Interviewer: The target is toxin CcdB from a Geminicoccaceae bacterium: MKQFDIVRYESTFGLVIESDLIPKERWVLVAPLIRNLPRAGALNPVIPVAGIDHVLHIRSMASVRRDALEDTGENVIDSRDAVIRAVDFLICGI

The starting nanobody, numbered sequentially, is: EVQLVESGGGLVQAGGSLRLSCVASGITYELLRMAWYRQPPGNERDWVATIRVFTRSYADSVKGRFTVSRDNAKNTLYLQMNSLEPEDTATYYCWDDYNKIWGQGTLVTVSS

The two are predicted to dock like this:
């Protein structure tokens, strides 16, 4: 399980946020990916999942047990800059 | 325009199980903080369980017996109730914290 992997928790897609330098043994930091969320922007960027736009809700990220996550096999490295900007905006206000 | 409709209530013997459903119509928000409450006859409405995206929490009185879940494709919240006791008898309501909306309630009666 790598940074920017798309995972599933029950019926919700999630994005793996934490760096690959961090061992993902038991817990994984994940932010939800939501279809049809009415807000988007730098804090909540739009991320395509299998060609369908989802909104990354960075403020709702949480540590989730790894065994509760299903790997979808998709990785969105192309969205890296948007994701890092959202984290920076949440944490640093820039 | 957002409405919550509970179903699945009924009469069940102690030790039995029921599954309640709460269908949200009008919008699809997977981030919605939703909850189950119950109102025993002649008593106030008590919190039962809350569901957030990655977190589930339960009142001590139902922990281990009740499970909250959701199906985001159907905009449906579930409450699986196992090992039911007569004190679980109540009208069960779902609550949408984002829109501040109650459902109409579904009656659960647990006989001894």

Designer: The structures and binding effects here, however plausible, are computed rather than measured.

Interviewer: The first mutant changes the binder's tyrosine 29 to methionine and arginine 56 to tyrosine. Tyr29 in CDR1 has no steady contact; Arg56 in CDR2 forms a salt bridge with the target's Glu10. Stronger or weaker?

Designer: Much weaker, by prediction, with no reliable pose. Tyrosine lacks the charge to pair with Glu10, a plausible cause.

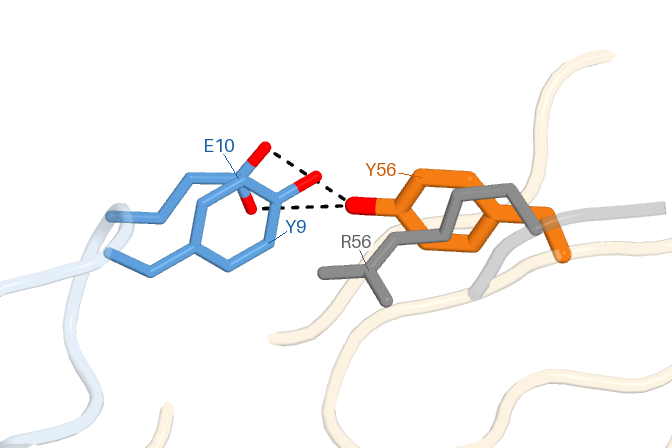
Arginine 56 to tyrosine near the target's Tyr9 and Glu10, with the old side chain gray, the new orange and target residues blue. In every panel, a dashed line is a polar contact in that particular model; a bond that most other predictions lack is treated as absent in the text.

Interviewer: Next come glutamate 30 to tyrosine and arginine 56 to isoleucine. Glu30 rests against the target's Ile34, and Arg56 pairs with its Glu10. Stronger binder, weaker binder or no change?

Designer: A far weaker predicted binder, again without a convincing pose. Both mutants remove Arg56's charge, which suggests it matters, though neither isolates it.

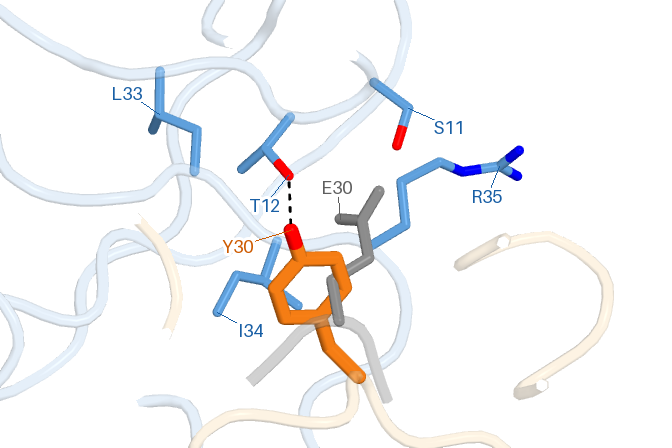
Glutamate 30 to tyrosine near the target's Thr12, Ile34 and Arg35.

Interviewer: Could leucine 31 to proline with phenylalanine 54 to glutamate boost binding? Leu31 touches the target's Pro32, Ile34, Leu37 and His57; Phe54 touches its Tyr9, Val30, Ala31, Pro32 and Val64.

Designer: No, predicted binding falls sharply, and the pose is uncertain. Glutamate probably pays to bury its charge in that hydrophobic patch, and proline may distort CDR1.

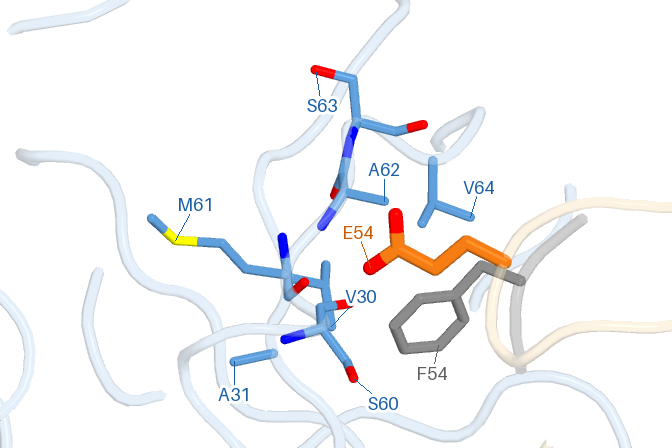
Phenylalanine 54 to glutamate, overlaid on the earlier pose, near the target's Val30, Ala31 and Val64.

Interviewer: Take threonine 28 to aspartate and glutamate 30 to glutamine. Thr28 grazes the target's Arg35 and Asn36, while Glu30 meets its Ile34. Is binding increased, decreased or unchanged?

Designer: Increased, in the prediction, so this becomes the template, the design later mutants build on. Asp28 hydrogen-bonds to Asn36, and Gln30 to the target's Thr12. The pose shifts: the binder's Tyr29 reaches Asn36, and its Leu32 takes over Ile34 and Leu37 from Leu31. The new polar contacts may anchor CDR1.

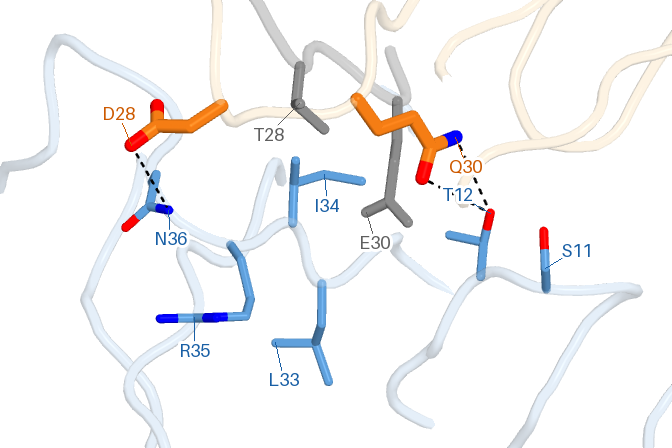
Threonine 28 to aspartate and glutamate 30 to glutamine near the target's Thr12, Ile34 and Asn36.

Interviewer: Now leucine 32 to isoleucine and arginine 52 to glutamate. Leu32 lies against the target's Ile34, Leu37 and His57; Arg52 has no lasting contact. Stronger or weaker?

Designer: Predicted stronger, and both mutations join the template. Ile32 keeps only Leu37 and His57, and Glu52 finds no steady partner, so the contacts don't explain the gain.

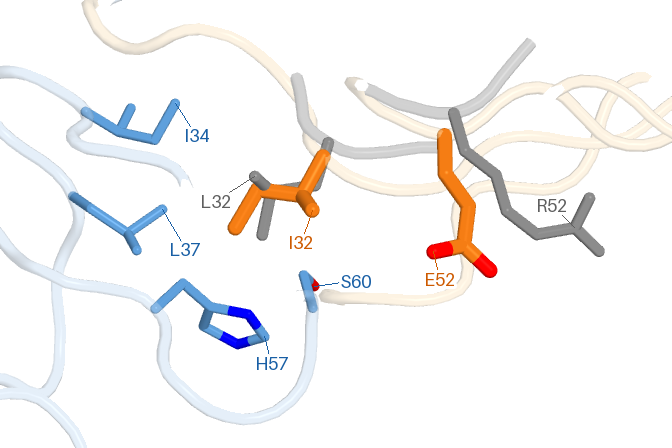
Leucine 32 to isoleucine and arginine 52 to glutamate near the target's Leu37, His57 and Ser60.

Interviewer: How would you sort phenylalanine 54 to leucine with tyrosine 98 to phenylalanine? Phe54 covers the hydrophobic patch. Tyr98 in CDR3 lies along the target's Leu37, Pro38 and Arg39, hydrogen-bonding to the last two.

Designer: As a much weaker predicted binder. Leu54 loses the target's Pro32, and Phe98 keeps the packing but neither hydrogen bond. The missing ring at 54 or the missing hydroxyl at 98 could be responsible.

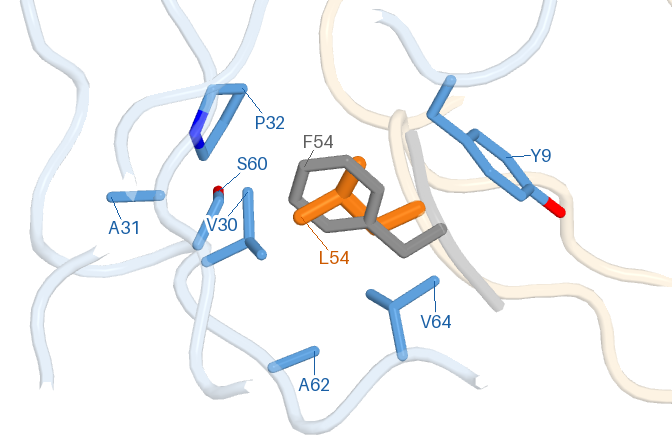
Phenylalanine 54 to leucine near the target's Tyr9, Val30, Pro32 and Val64.

Interviewer: Might isoleucine 32 to leucine with phenylalanine 54 to serine help? Ile32 touches the target's Leu37 and His57, and Phe54 the same patch as before.

Designer: No, expected binding drops steeply, with no dependable pose. Earlier templates tolerate Leu32, so I suspect serine, too small and polar to cover the patch.

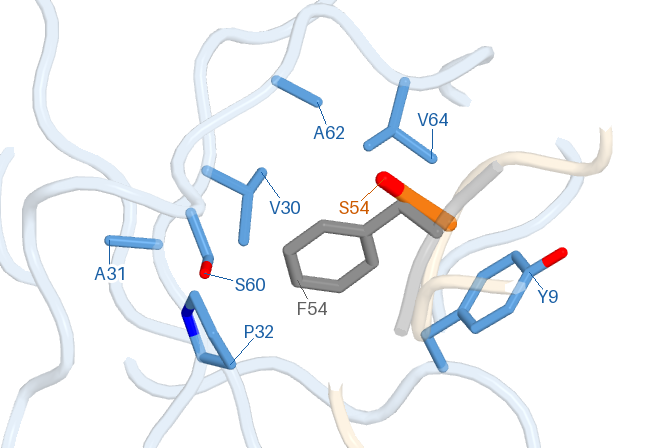
Phenylalanine 54 to serine, overlaid on the earlier pose, near the target's Tyr9, Val30 and Pro32.

Interviewer: Classify aspartate 28 to tyrosine with glutamine 30 to methionine. Asp28 holds the target's Asn36 through packing and a backbone hydrogen bond; Gln30 bonds to its Thr12 and touches Ile34.

Designer: Computed binding is greatly decreased. Tyr28 retains only the backbone bond. Met30 touches Thr12 without bonding to it and leaves Ile34. This edge seems to prefer compact or polar side chains.

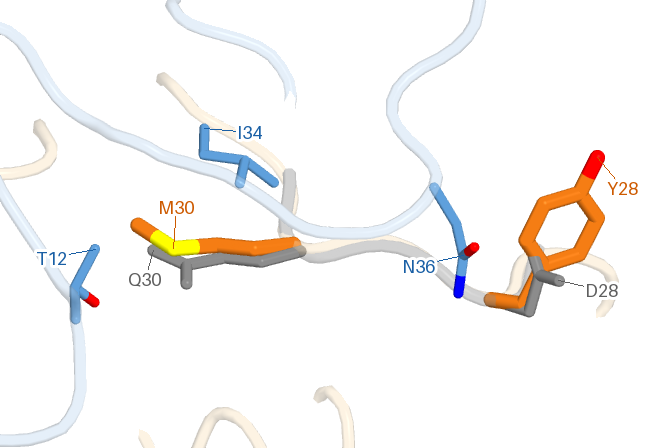
Aspartate 28 to tyrosine and glutamine 30 to methionine near the target's Thr12, Ile34 and Asn36.

Interviewer: Consider isoleucine 32 to valine and tyrosine 98 to leucine. Both original residues touch the target's Leu37, with Ile32 also on His57 and Tyr98 on Pro38 and Arg39. Stronger or weaker?

Designer: Weaker, as modelled. Neither replacement makes steady contact, perhaps for lack of reach. The pose moves, and the binder's Asp28 and Tyr29 release the target's Asn36.

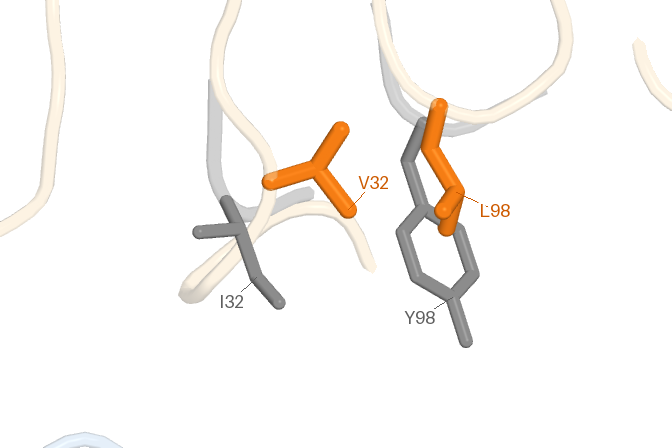
Isoleucine 32 to valine and tyrosine 98 to leucine, with the old binder overlaid on the new pose.

Interviewer: Where do isoleucine 32 to glutamine and asparagine 99 to aspartate belong? Ile32 sits on the target's Leu37 and His57, while Asn99 just brushes its Arg39.

Designer: With the weaker predicted binders. Neither new residue holds a contact, so Asp99 forms no salt bridge with Arg39. The pose shifts, the binder's Leu31 returns to Leu37 and His57, and the hold on Asn36 goes. Glutamine may be too polar for this spot.

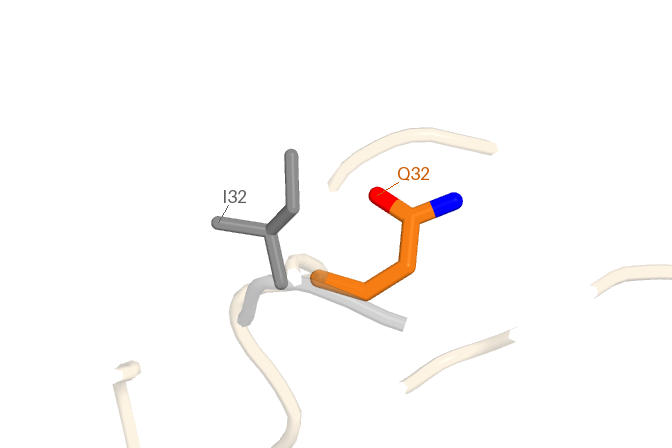
Isoleucine 32 to glutamine, with the old binder overlaid on the new pose.

Interviewer: Could isoleucine 32 to phenylalanine with aspartate 97 to glutamate boost binding? Ile32 meets the target's Leu37 and His57; Asp97 in CDR3 has no regular partner.

Designer: Yes, predicted binding rises, making this the template. Phe32 spans the target's Ile34, Leu37 and His57, while Glu97 makes no steady contact. The binder's Gln30 gains a backbone bond with the target's Arg35, and its Glu52 a hydrogen bond to Ser60, though Asp28 and Tyr29 lose some packing. The larger ring plausibly fits better, but Glu97 may contribute indirectly.

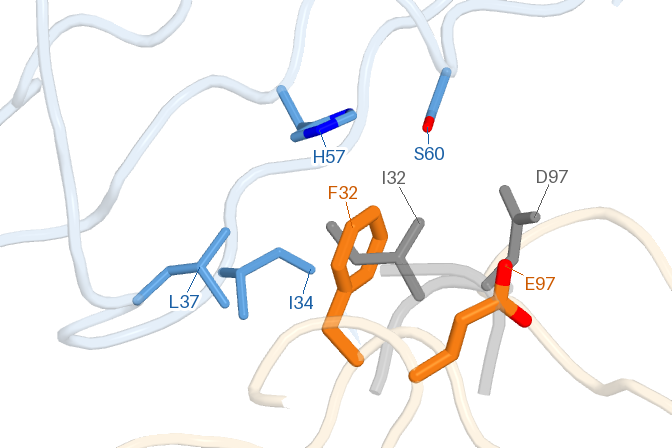
Isoleucine 32 to phenylalanine and aspartate 97 to glutamate, with the target's Ile34, Leu37, His57 and Ser60.

Interviewer: Next are glutamine 30 to glutamate and glutamate 52 to arginine. Gln30 engages the target's Thr12, Ile34 and Arg35, and Glu52 its Ser60. Increased, decreased or unchanged?

Designer: Sharply decreased, by prediction. Glu30 keeps only a bond to Arg35's backbone, and Arg52 loses Ser60. Glutamine's amide can donate hydrogen bonds as well as accept them, which may suit Thr12 better than a carboxylate.

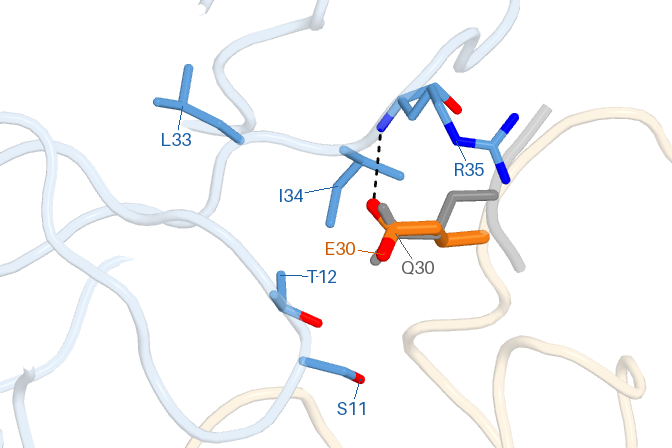
Glutamine 30 to glutamate near the target's Thr12, Ile34 and Arg35.

Interviewer: And aspartate 28 to threonine with phenylalanine 32 to leucine? Asp28's backbone bonds to the target's Asn36; Phe32 covers its Ile34, Leu37 and His57. Stronger or weaker?

Designer: Far weaker in the model, although both replacements keep those contacts. Elsewhere, Gln30 loses the target's Arg35 and Glu52 its Ser60. Those links arrived with Phe32, so the ring may help position its neighbors.

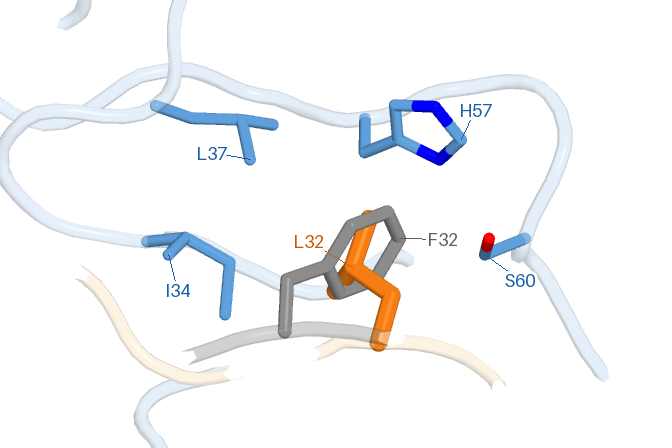
Phenylalanine 32 to leucine near the target's Ile34, Leu37, His57 and Ser60.

Interviewer: Sort valine 53 to leucine with arginine 56 to lysine. Val53 in CDR2 nestles against the target's Thr12 and Pro32, and Arg56 pairs with its Glu10.

Designer: A much weaker binder is predicted. Leu53 and Lys56 keep those partners, but Gln30 loses its Thr12 bond and Arg35 packing, and Glu52 loses Ser60. Extra bulk at 53 or lysine's shorter reach may disturb the fit.

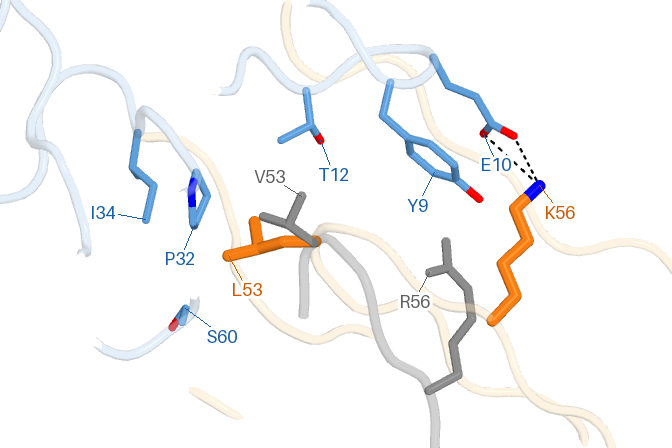
Valine 53 to leucine and arginine 56 to lysine near the target's Glu10, Thr12 and Pro32.

Interviewer: Could tyrosine 29 to tryptophan with glutamine 30 to serine improve binding? Tyr29 leans on the target's Asn36 and Pro38, and Gln30 on its Thr12, Ile34 and Arg35.

Designer: No, computed binding falls a long way. Trp29 keeps the same partners, but Ser30 retains only the backbone bond with Arg35. Serine is probably too short to reach Thr12 and Ile34.

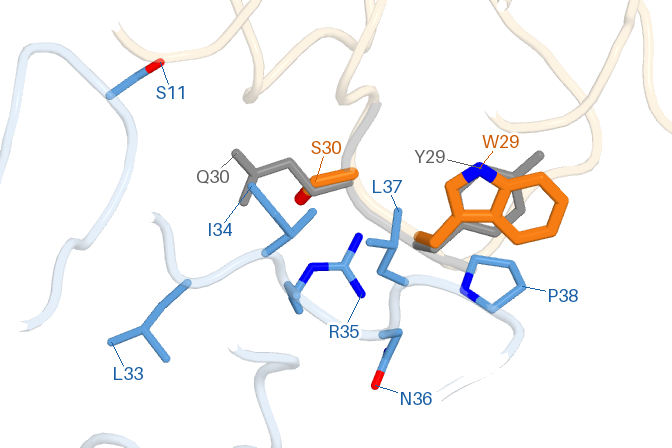
Tyrosine 29 to tryptophan and glutamine 30 to serine near the target's Ile34, Arg35, Asn36 and Pro38.

Interviewer: Classify arginine 33 to lysine with tyrosine 98 to leucine. Arg33 in CDR1 skims the target's His57 and Ser60; Tyr98 holds its Leu37, Pro38 and Arg39.

Designer: Predicted binding is greatly decreased. Lys33 stays marginal, Leu98 touches only Pro38, and Glu52 loses Ser60. Leucine lacks both ring and hydroxyl, the likeliest explanation.

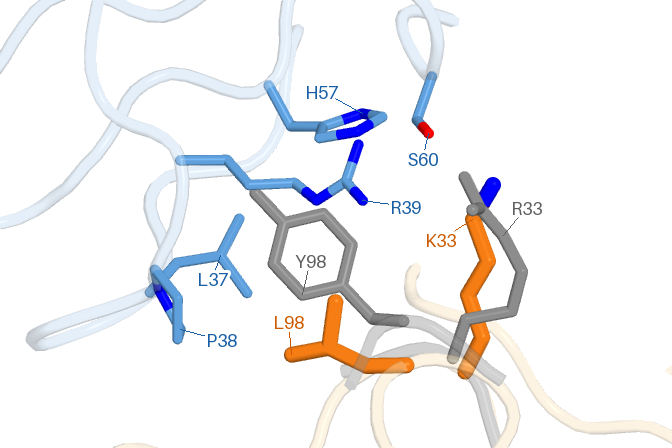
Arginine 33 to lysine and tyrosine 98 to leucine, with the target's Leu37, Pro38, Arg39 and His57.

Interviewer: Which design comes out best?

Designer: The template carrying Asp28, Gln30, Phe32, Glu52 and Glu97. Its modelled interface is confident, and it is predicted to bind far better than the start: EVQLVESGGGLVQAGGSLRLSCVASGIDYQLFRMAWYRQPPGNERDWVATIEVFTRSYADSVKGRFTVSRDNAKNTLYLQMNSLEPEDTATYYCWDEYNKIWGQGTLVTVSS

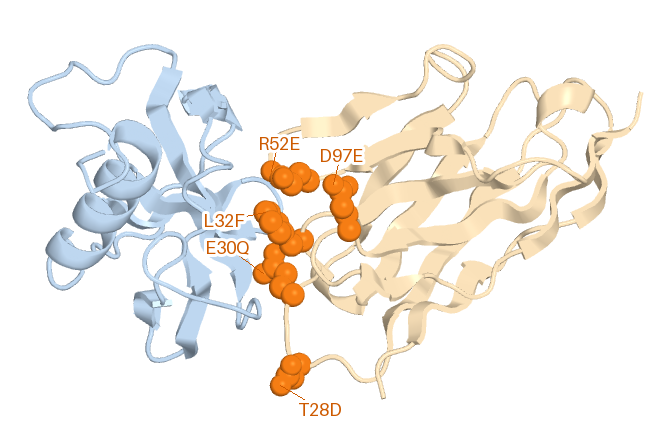
The final complex, with the target pale blue, the binder pale orange and side chains that differ from the start as orange spheres.

Interviewer: What does this target want from a binder?

Designer: The predictions favor three aromatic anchors: Phe54 on the target's patch around Tyr9, Val30, Pro32 and Val64; Phe32 across its Ile34, Leu37 and His57; and Tyr98, hydroxyl included, along its Leu37 to Arg39 loop.

Around these, they favor polar partners: Arg56 for the target's Glu10, Gln30 for its Thr12 and Arg35, Asp28 for its Asn36, and Glu52 for its Ser60. The binder's Tyr29 and Val53 add packing, its framework Asn72 bonds to Ser11 and Thr12, and its Asn99 to Arg39.

Mutations come in pairs, so individual credit is uncertain. Still, the predictions argue against shrinking the aromatic anchors or making them polar, removing the charge at 56, or replacing the amide at 30. Even conservative swaps can keep their own contacts while hydrogen bonds disappear elsewhere.